# Designing a minibinder against a Lactobacillaceae PH domain-containing protein

The binder covers two neighbouring patches of its target, a PH domain-containing protein from Lactobacillaceae. One is the N-terminal helix, whose hydrophobic face is bordered by charges. The other is a phenylalanine-bearing loop and the polar start of the following helix.

Target sequence: MGFLNKIKSDFEFNKKVKSGQAYRASSSVRIDYVDKTIFVIGSITRPSRTFNFDDLKTIDKVLVHTGSNSTDYELVLFFKDGFTKRVKNLFRNQMNDLESRLKSIIEENRSSNIDEN

Starting binder: SEEEEKKNNMLETMMMLIQELMMLSMQLRIVLMMMEESGGDDPELQEAKMMLLYMMMDAMQQLYQVMQQ

This is the structural model for those sequences.
Amino acid sequence: MGFLNKIKSDFEFNKKVKSGQAYRASSSVRIDYVDKTIFVIGSITRPSRTFNFDDLKTIDKVLVHTGSNSTDYELVLFFKDGFTKRVKNLFRNQMNDLESRLKSIIEENRSSNIDEN
Amino acid sequence: SEEEEKKNNMLETMMMLIQELMMLSMQLRIVLMMMEESGGDDPELQEAKMMLLYMMMDAMQQLYQVMQQ
């Protein structure tokens, strides 16, 4: 994604966040409640990925030591196709909020699957 | 305590907004340099400038609201 296109994309996403349609968890993961998508931002060497809510299988919260007296948390997203995303460097409040939102998505997926059968 | 947790939450939010403003400032500087090189009348660059200013104003408004809690 080019520099100017990234600016335009960030602008449009910011408008969704202000209207309550979306959530920015970190620099690497975004949730869109209207489109029902999870956007995993790529890097120079990896393309960005867009997943539907239904593609999210589960999450795991992993305790990580980051210093002699500090403990931190990382969140790992597991998608049904085998893709995984480890979300690092979140403040604790951001981590807890993201975890809660992803758990709600997973629960809604389970409820919908039950109804389909 | 709950008061300390609320203070920490406020500080974390402020730090996030400051980091966003720093990133937006850097992007704005790049756009302004590109506009100067192109003579300043490229509509795509003008649009990008306006979008960055909007996002910076929004982040500053959020920062102001957090500070008034």

Target residues are always labelled as such, and all others belong to the binder. Binder helix 1 reaches from target F91 and N93 to target F3, while helix 2 lies along the target's N-terminal helix.

All structures and binding effects here are computed by a predictive model, not measured. Each variant is built on and compared with the reference, the best design so far.

## Along helix 1 and across to helix 2

E36->K is predicted to leave binding about the same, so the starting design remains the reference. Neither side chain at this helix 1 position makes steady contact with the target, which probably explains why the charge can be reversed.

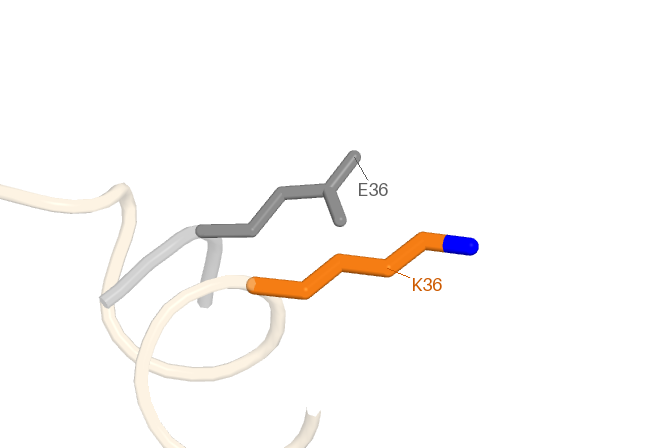
E36->K has no target residue near enough to draw; close-ups show old side chains in gray, new ones in orange and target residues in blue. Dashes in these pictures mark polar contacts in a single prediction; the text counts only contacts that most of the models share.

With E12->Q, predicted binding is also essentially unchanged, and E12 stays. Glutamate rests against target F91 and N93 and hydrogen bonds to the latter's side chain and backbone. Glutamine keeps only the contact with target F91, suggesting that those hydrogen bonds are dispensable here.

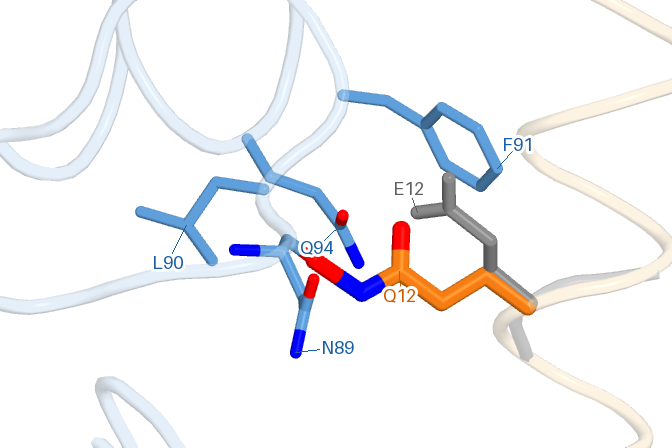
E12->Q beside target N89, L90, F91 and Q94, with the old binder overlaid on the new pose.

The variant E20->Q/D58->R is predicted to bind far more weakly and is dropped. E20 only grazes target N14, whereas D58 on helix 2 hydrogen bonds to it and forms a salt bridge with target K18. Arginine could repel that lysine, but the variant cannot be placed reliably, and neither change is tested alone.

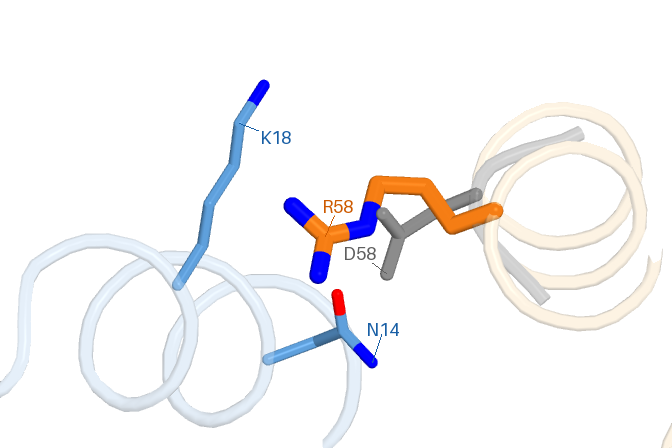
D58->R with target N14 and K18.

N9->R is predicted to bind more tightly and becomes the reference. Asparagine hydrogen bonds to target N93, while the longer arginine lies against that residue and reaches target D97. The resulting salt bridge is the likely source of the gain.

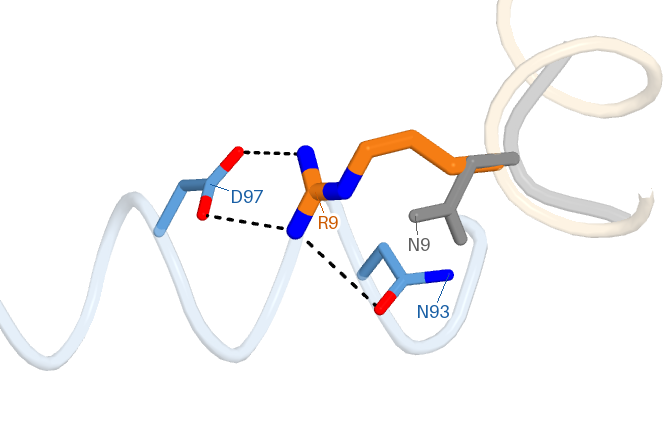
N9->R with target N93 and D97.

## Helix 2 against the target's N-terminal helix

For E44->Q/M55->K, the prediction is weaker binding, and the pair is discarded. Position 44 goes from resting on target L4 to merely brushing target M1 and L4. K55 keeps methionine's contacts with target F11 and N14, but loses target D10 and brings a positive charge near target R24. Either looser packing or repulsion could be responsible.

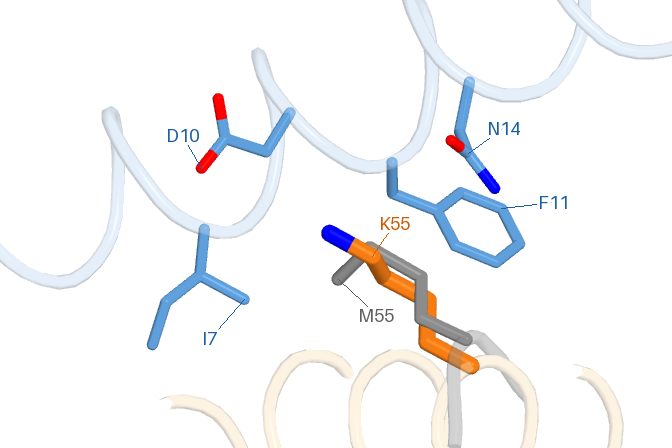
M55->K among target I7, D10, F11 and N14.

R9->Q/M55->V is predicted to bind much more weakly, so R9 and M55 remain. Glutamine gives up the salt bridge to target D97 and scarcely reaches target N93. The short valine retains target F11 and N14 but not D10. Both losses may contribute.

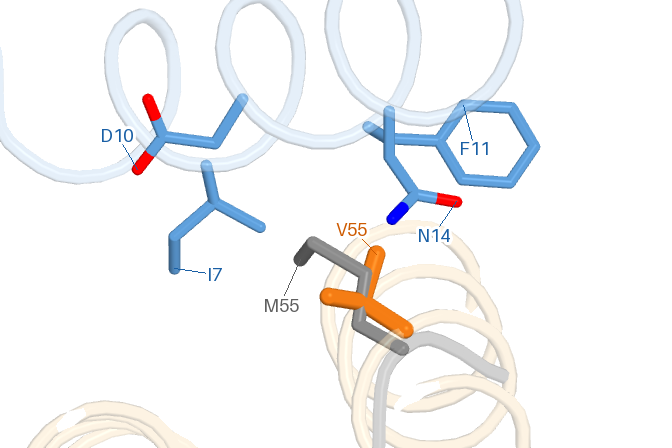
M55->V among target I7, D10, F11 and N14.

## Helix 1 at the target's F91 loop

E12->S yields a variant expected to bind more weakly, and it is not kept. Serine leaves target F91 and N93 for target N89 as the binder shifts. R9 trades target D97 for target D72, and M15 loses target F91. New helix 2 contacts with target I7 and K18 apparently do not compensate.

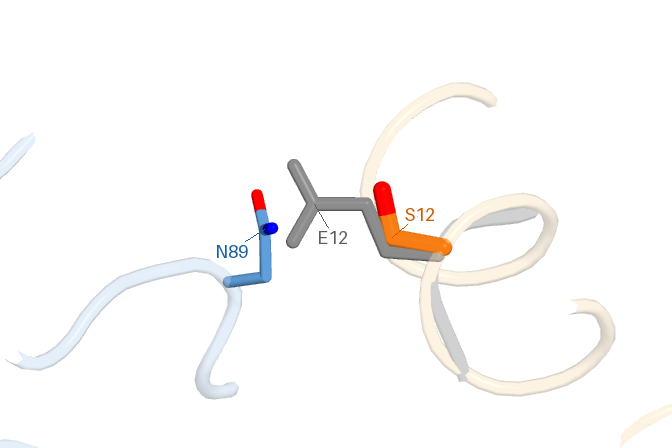
E12->S beside target N89, with the old binder overlaid on the new pose.

The combination E12->S/V31->I is likewise predicted to bind more weakly and is set aside. Serine now touches target F91 and Q94, and I31 adds target I7 to valine's contact with target F3. However, M16 loses target F91 and Q94, and R9 comes off target N93. Since serine alone is unfavorable, it is the likelier cause.

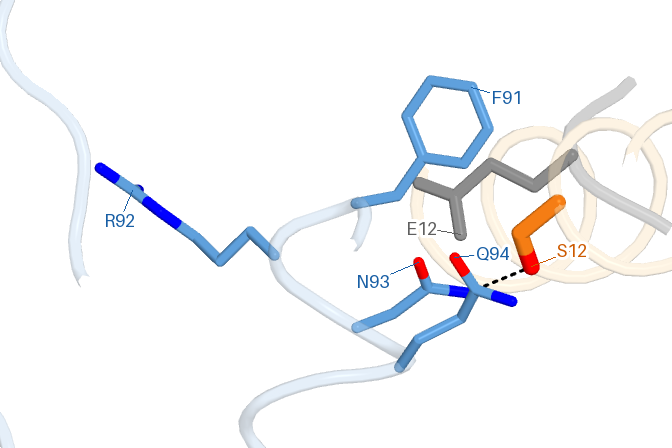
E12->S with target F91, R92, N93 and Q94.

## From target F3 to target K18

Q27->W/L52->F is predicted to bind far more weakly, leaving the reference in place. Q27 on helix 1 sits against target F3, and L52 on helix 2 against target I7. Two bulky rings may overcrowd this patch, though there is no dependable pose to inspect.

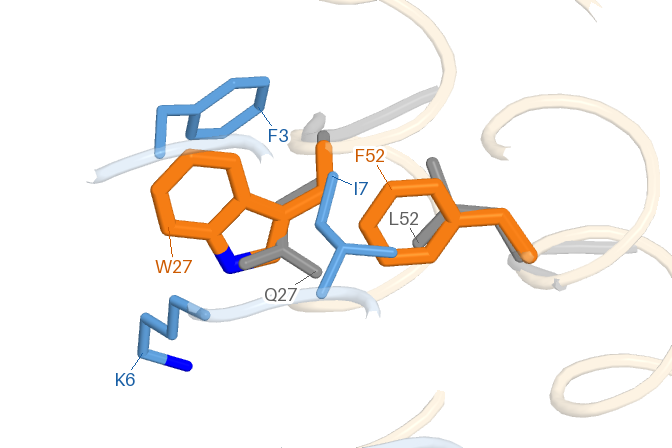
Q27->W/L52->F overlaid on the earlier pose, with target F3, K6 and I7.

Much weaker binding is also predicted for L52->F/D58->N, which is rejected. The changes alter the side chain facing target I7 and remove the charge paired with target K18. Again the binder's placement is uncertain. F52 is common to both variants, but this pair does not isolate it.

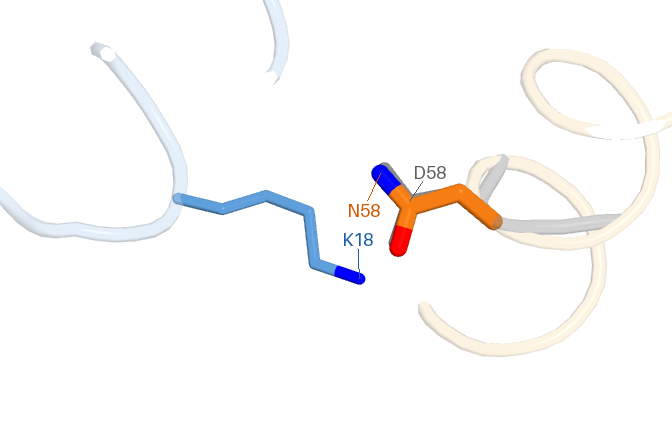
D58->N overlaid on the earlier pose, with target K18.

## Around the target's F91 and N93

With E12->P, the binder is predicted to bind more weakly, so glutamate stays. Proline makes no steady target contact, R9 loses its bridge to target D97, and M16 loses target F91 and Q94. Proline may distort the helix. Together with the serine and glutamine results, this suggests that a long, helix-compatible side chain at position 12 keeps its neighbours seated.

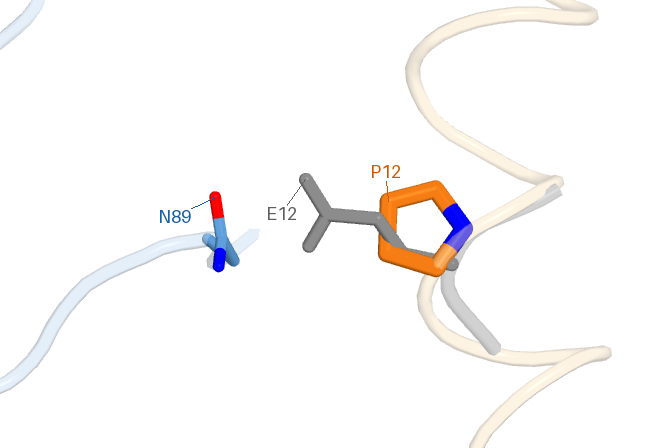
E12->P beside target N89, with the old binder overlaid on the new pose.

N8->E/Q19->R is predicted to bind more tightly, and both changes enter the reference. Position 8, previously without a steady partner, forms a salt bridge with target R92. R19 lies against target F91, which glutamine only skimmed, and E12 gains a hydrogen bond to the backbone of target R92. Charge pairing and better coverage of the ring may both help, but their shares are unknown.

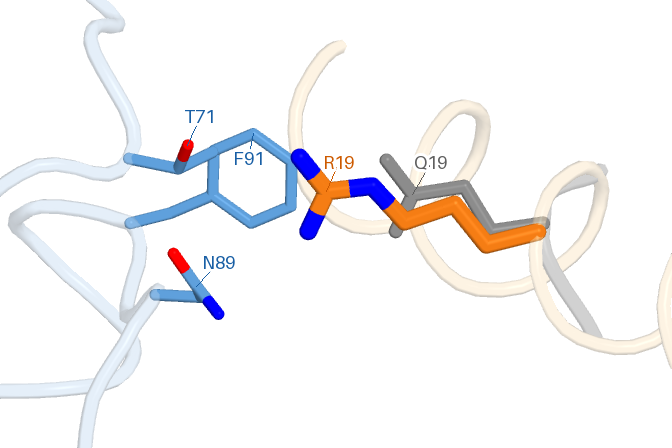
Q19->R with target T71, N89 and F91.

## The polar borders of the interface

E5->L/Y54->N gives weaker predicted binding and is not carried forward. Position 5 loses a marginal contact with target N93. On helix 2, N54 still touches target F11 but lacks tyrosine's hydrogen bond to target K18, while M55 gains contact with target N14. Losing tyrosine's reach is a plausible cause, though L5 may contribute.

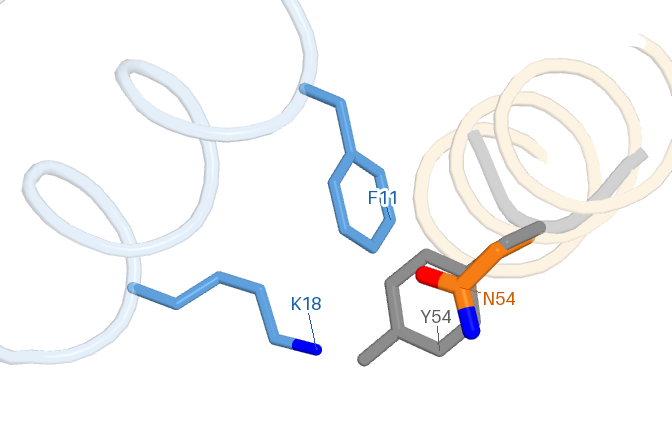
Y54->N with target F11 and K18.

The single change E20->R is predicted to make the binder bind far more tightly, giving a new reference. Glutamate hardly reaches target N14, whereas arginine forms a salt bridge with target D10. M55 also gains packing against target N14, and D58 a hydrogen bond to it. Pairing with the target's acid seems to outweigh the like charge of nearby target R24.

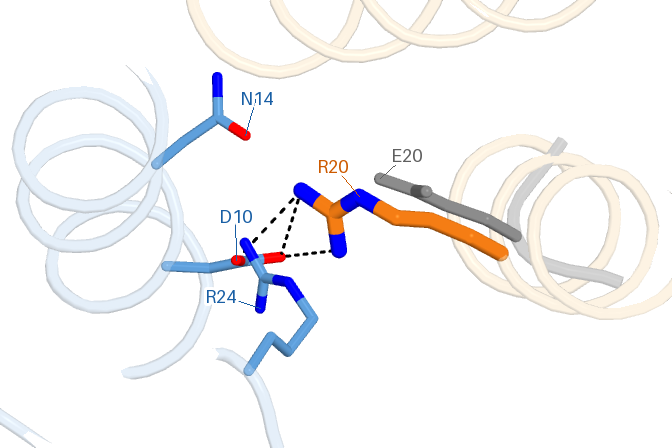
E20->R with target D10, N14 and R24.

## The middle of the interface

On its own, L52->F is predicted to bind far more weakly, so leucine is retained. L52 fits against target I7, and with phenylalanine no reliable pose emerges, perhaps because the rigid ring is too large. This change could account for both earlier pairs containing it, leaving the effects of W27 and N58 unresolved.

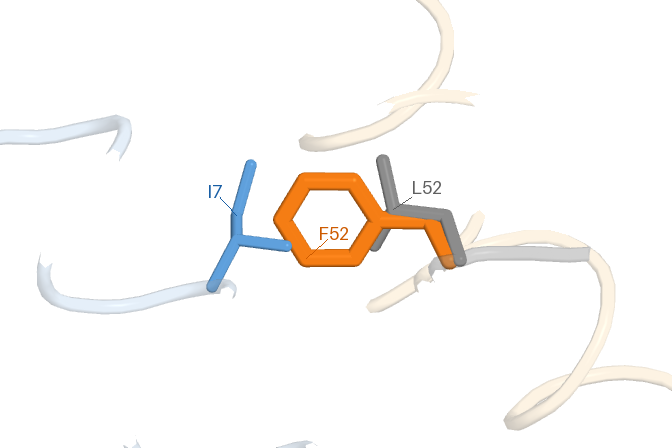
L52->F overlaid on the earlier pose, with target I7.

M23->K/M51->V makes little difference to predicted binding, and the reference stands. Position 23 remains marginal, brushing target D10 and now target S27. V51 keeps target F11 but loses target K8. The contacts of A48 with target I7 and M55 with target N14 also disappear, as does the hydrogen bond from Y54 to target K18. The contacts do not explain why these losses are tolerated.

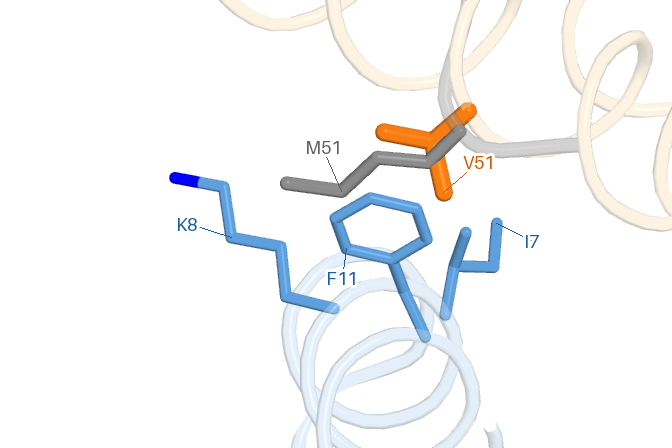
M51->V with target I7, K8 and F11.

M15->F/R20->D is predicted to bind much more weakly and is discarded. Phenylalanine touches target F91 as methionine does, but D20 has no steady partner, and R19 loses both target F91 and a hydrogen bond to the backbone of target N89. Losing the salt bridge to target D10 fits the earlier result at position 20, although F15 may share responsibility.

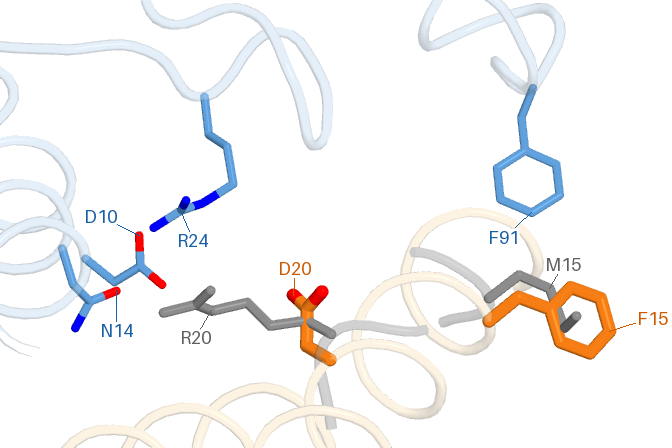
M15->F/R20->D with target D10, N14, R24 and F91.

## The whole interface

The best design carries N8->E/N9->R/Q19->R/E20->R and is predicted to bind far more tightly than the starting binder, with a confidently modelled interface.

Final binder: SEEEEKKERMLETMMMLIRRLMMLSMQLRIVLMMMEESGGDDPELQEAKMMLLYMMMDAMQQLYQVMQQ

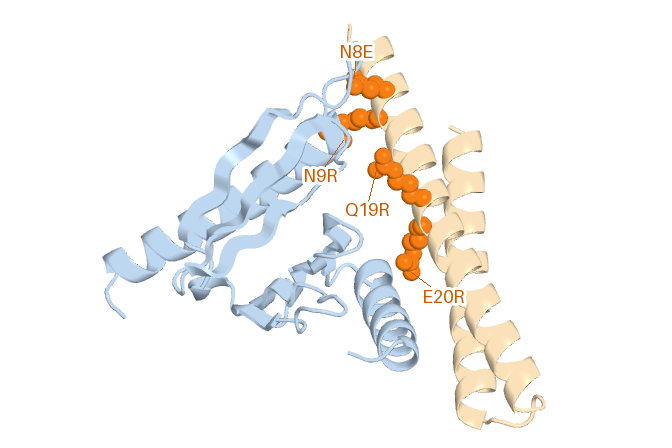
The final complex, with the target in pale blue, the binder in pale orange and side chains that differ from the start as orange spheres.

The predictions favor a largely hydrophobic surface against the target's N-terminal helix. Q27, I30, V31 and M34 surround target F3, L45 meets target L4, A48 and L52 cover target I7, and M51, Y54 and M55 cover target F11. At the loop, M15, M16 and R19 gather around target F91, alongside a long polar residue, glutamate or glutamine, at position 12.

Around this packing, they favor complementary charges. The clearest cases are arginine at position 20 for target D10 and at position 9 for target D97. Acids at position 8 for target R92 and position 58 for target K18 fit the pattern, although their support comes only from paired changes.

The predictions argue against phenylalanine at position 52, serine or proline at 12, and an acid at 20. Less certainly, they also disfavor asparagine at 54, lysine or valine at 55, and arginine at 58.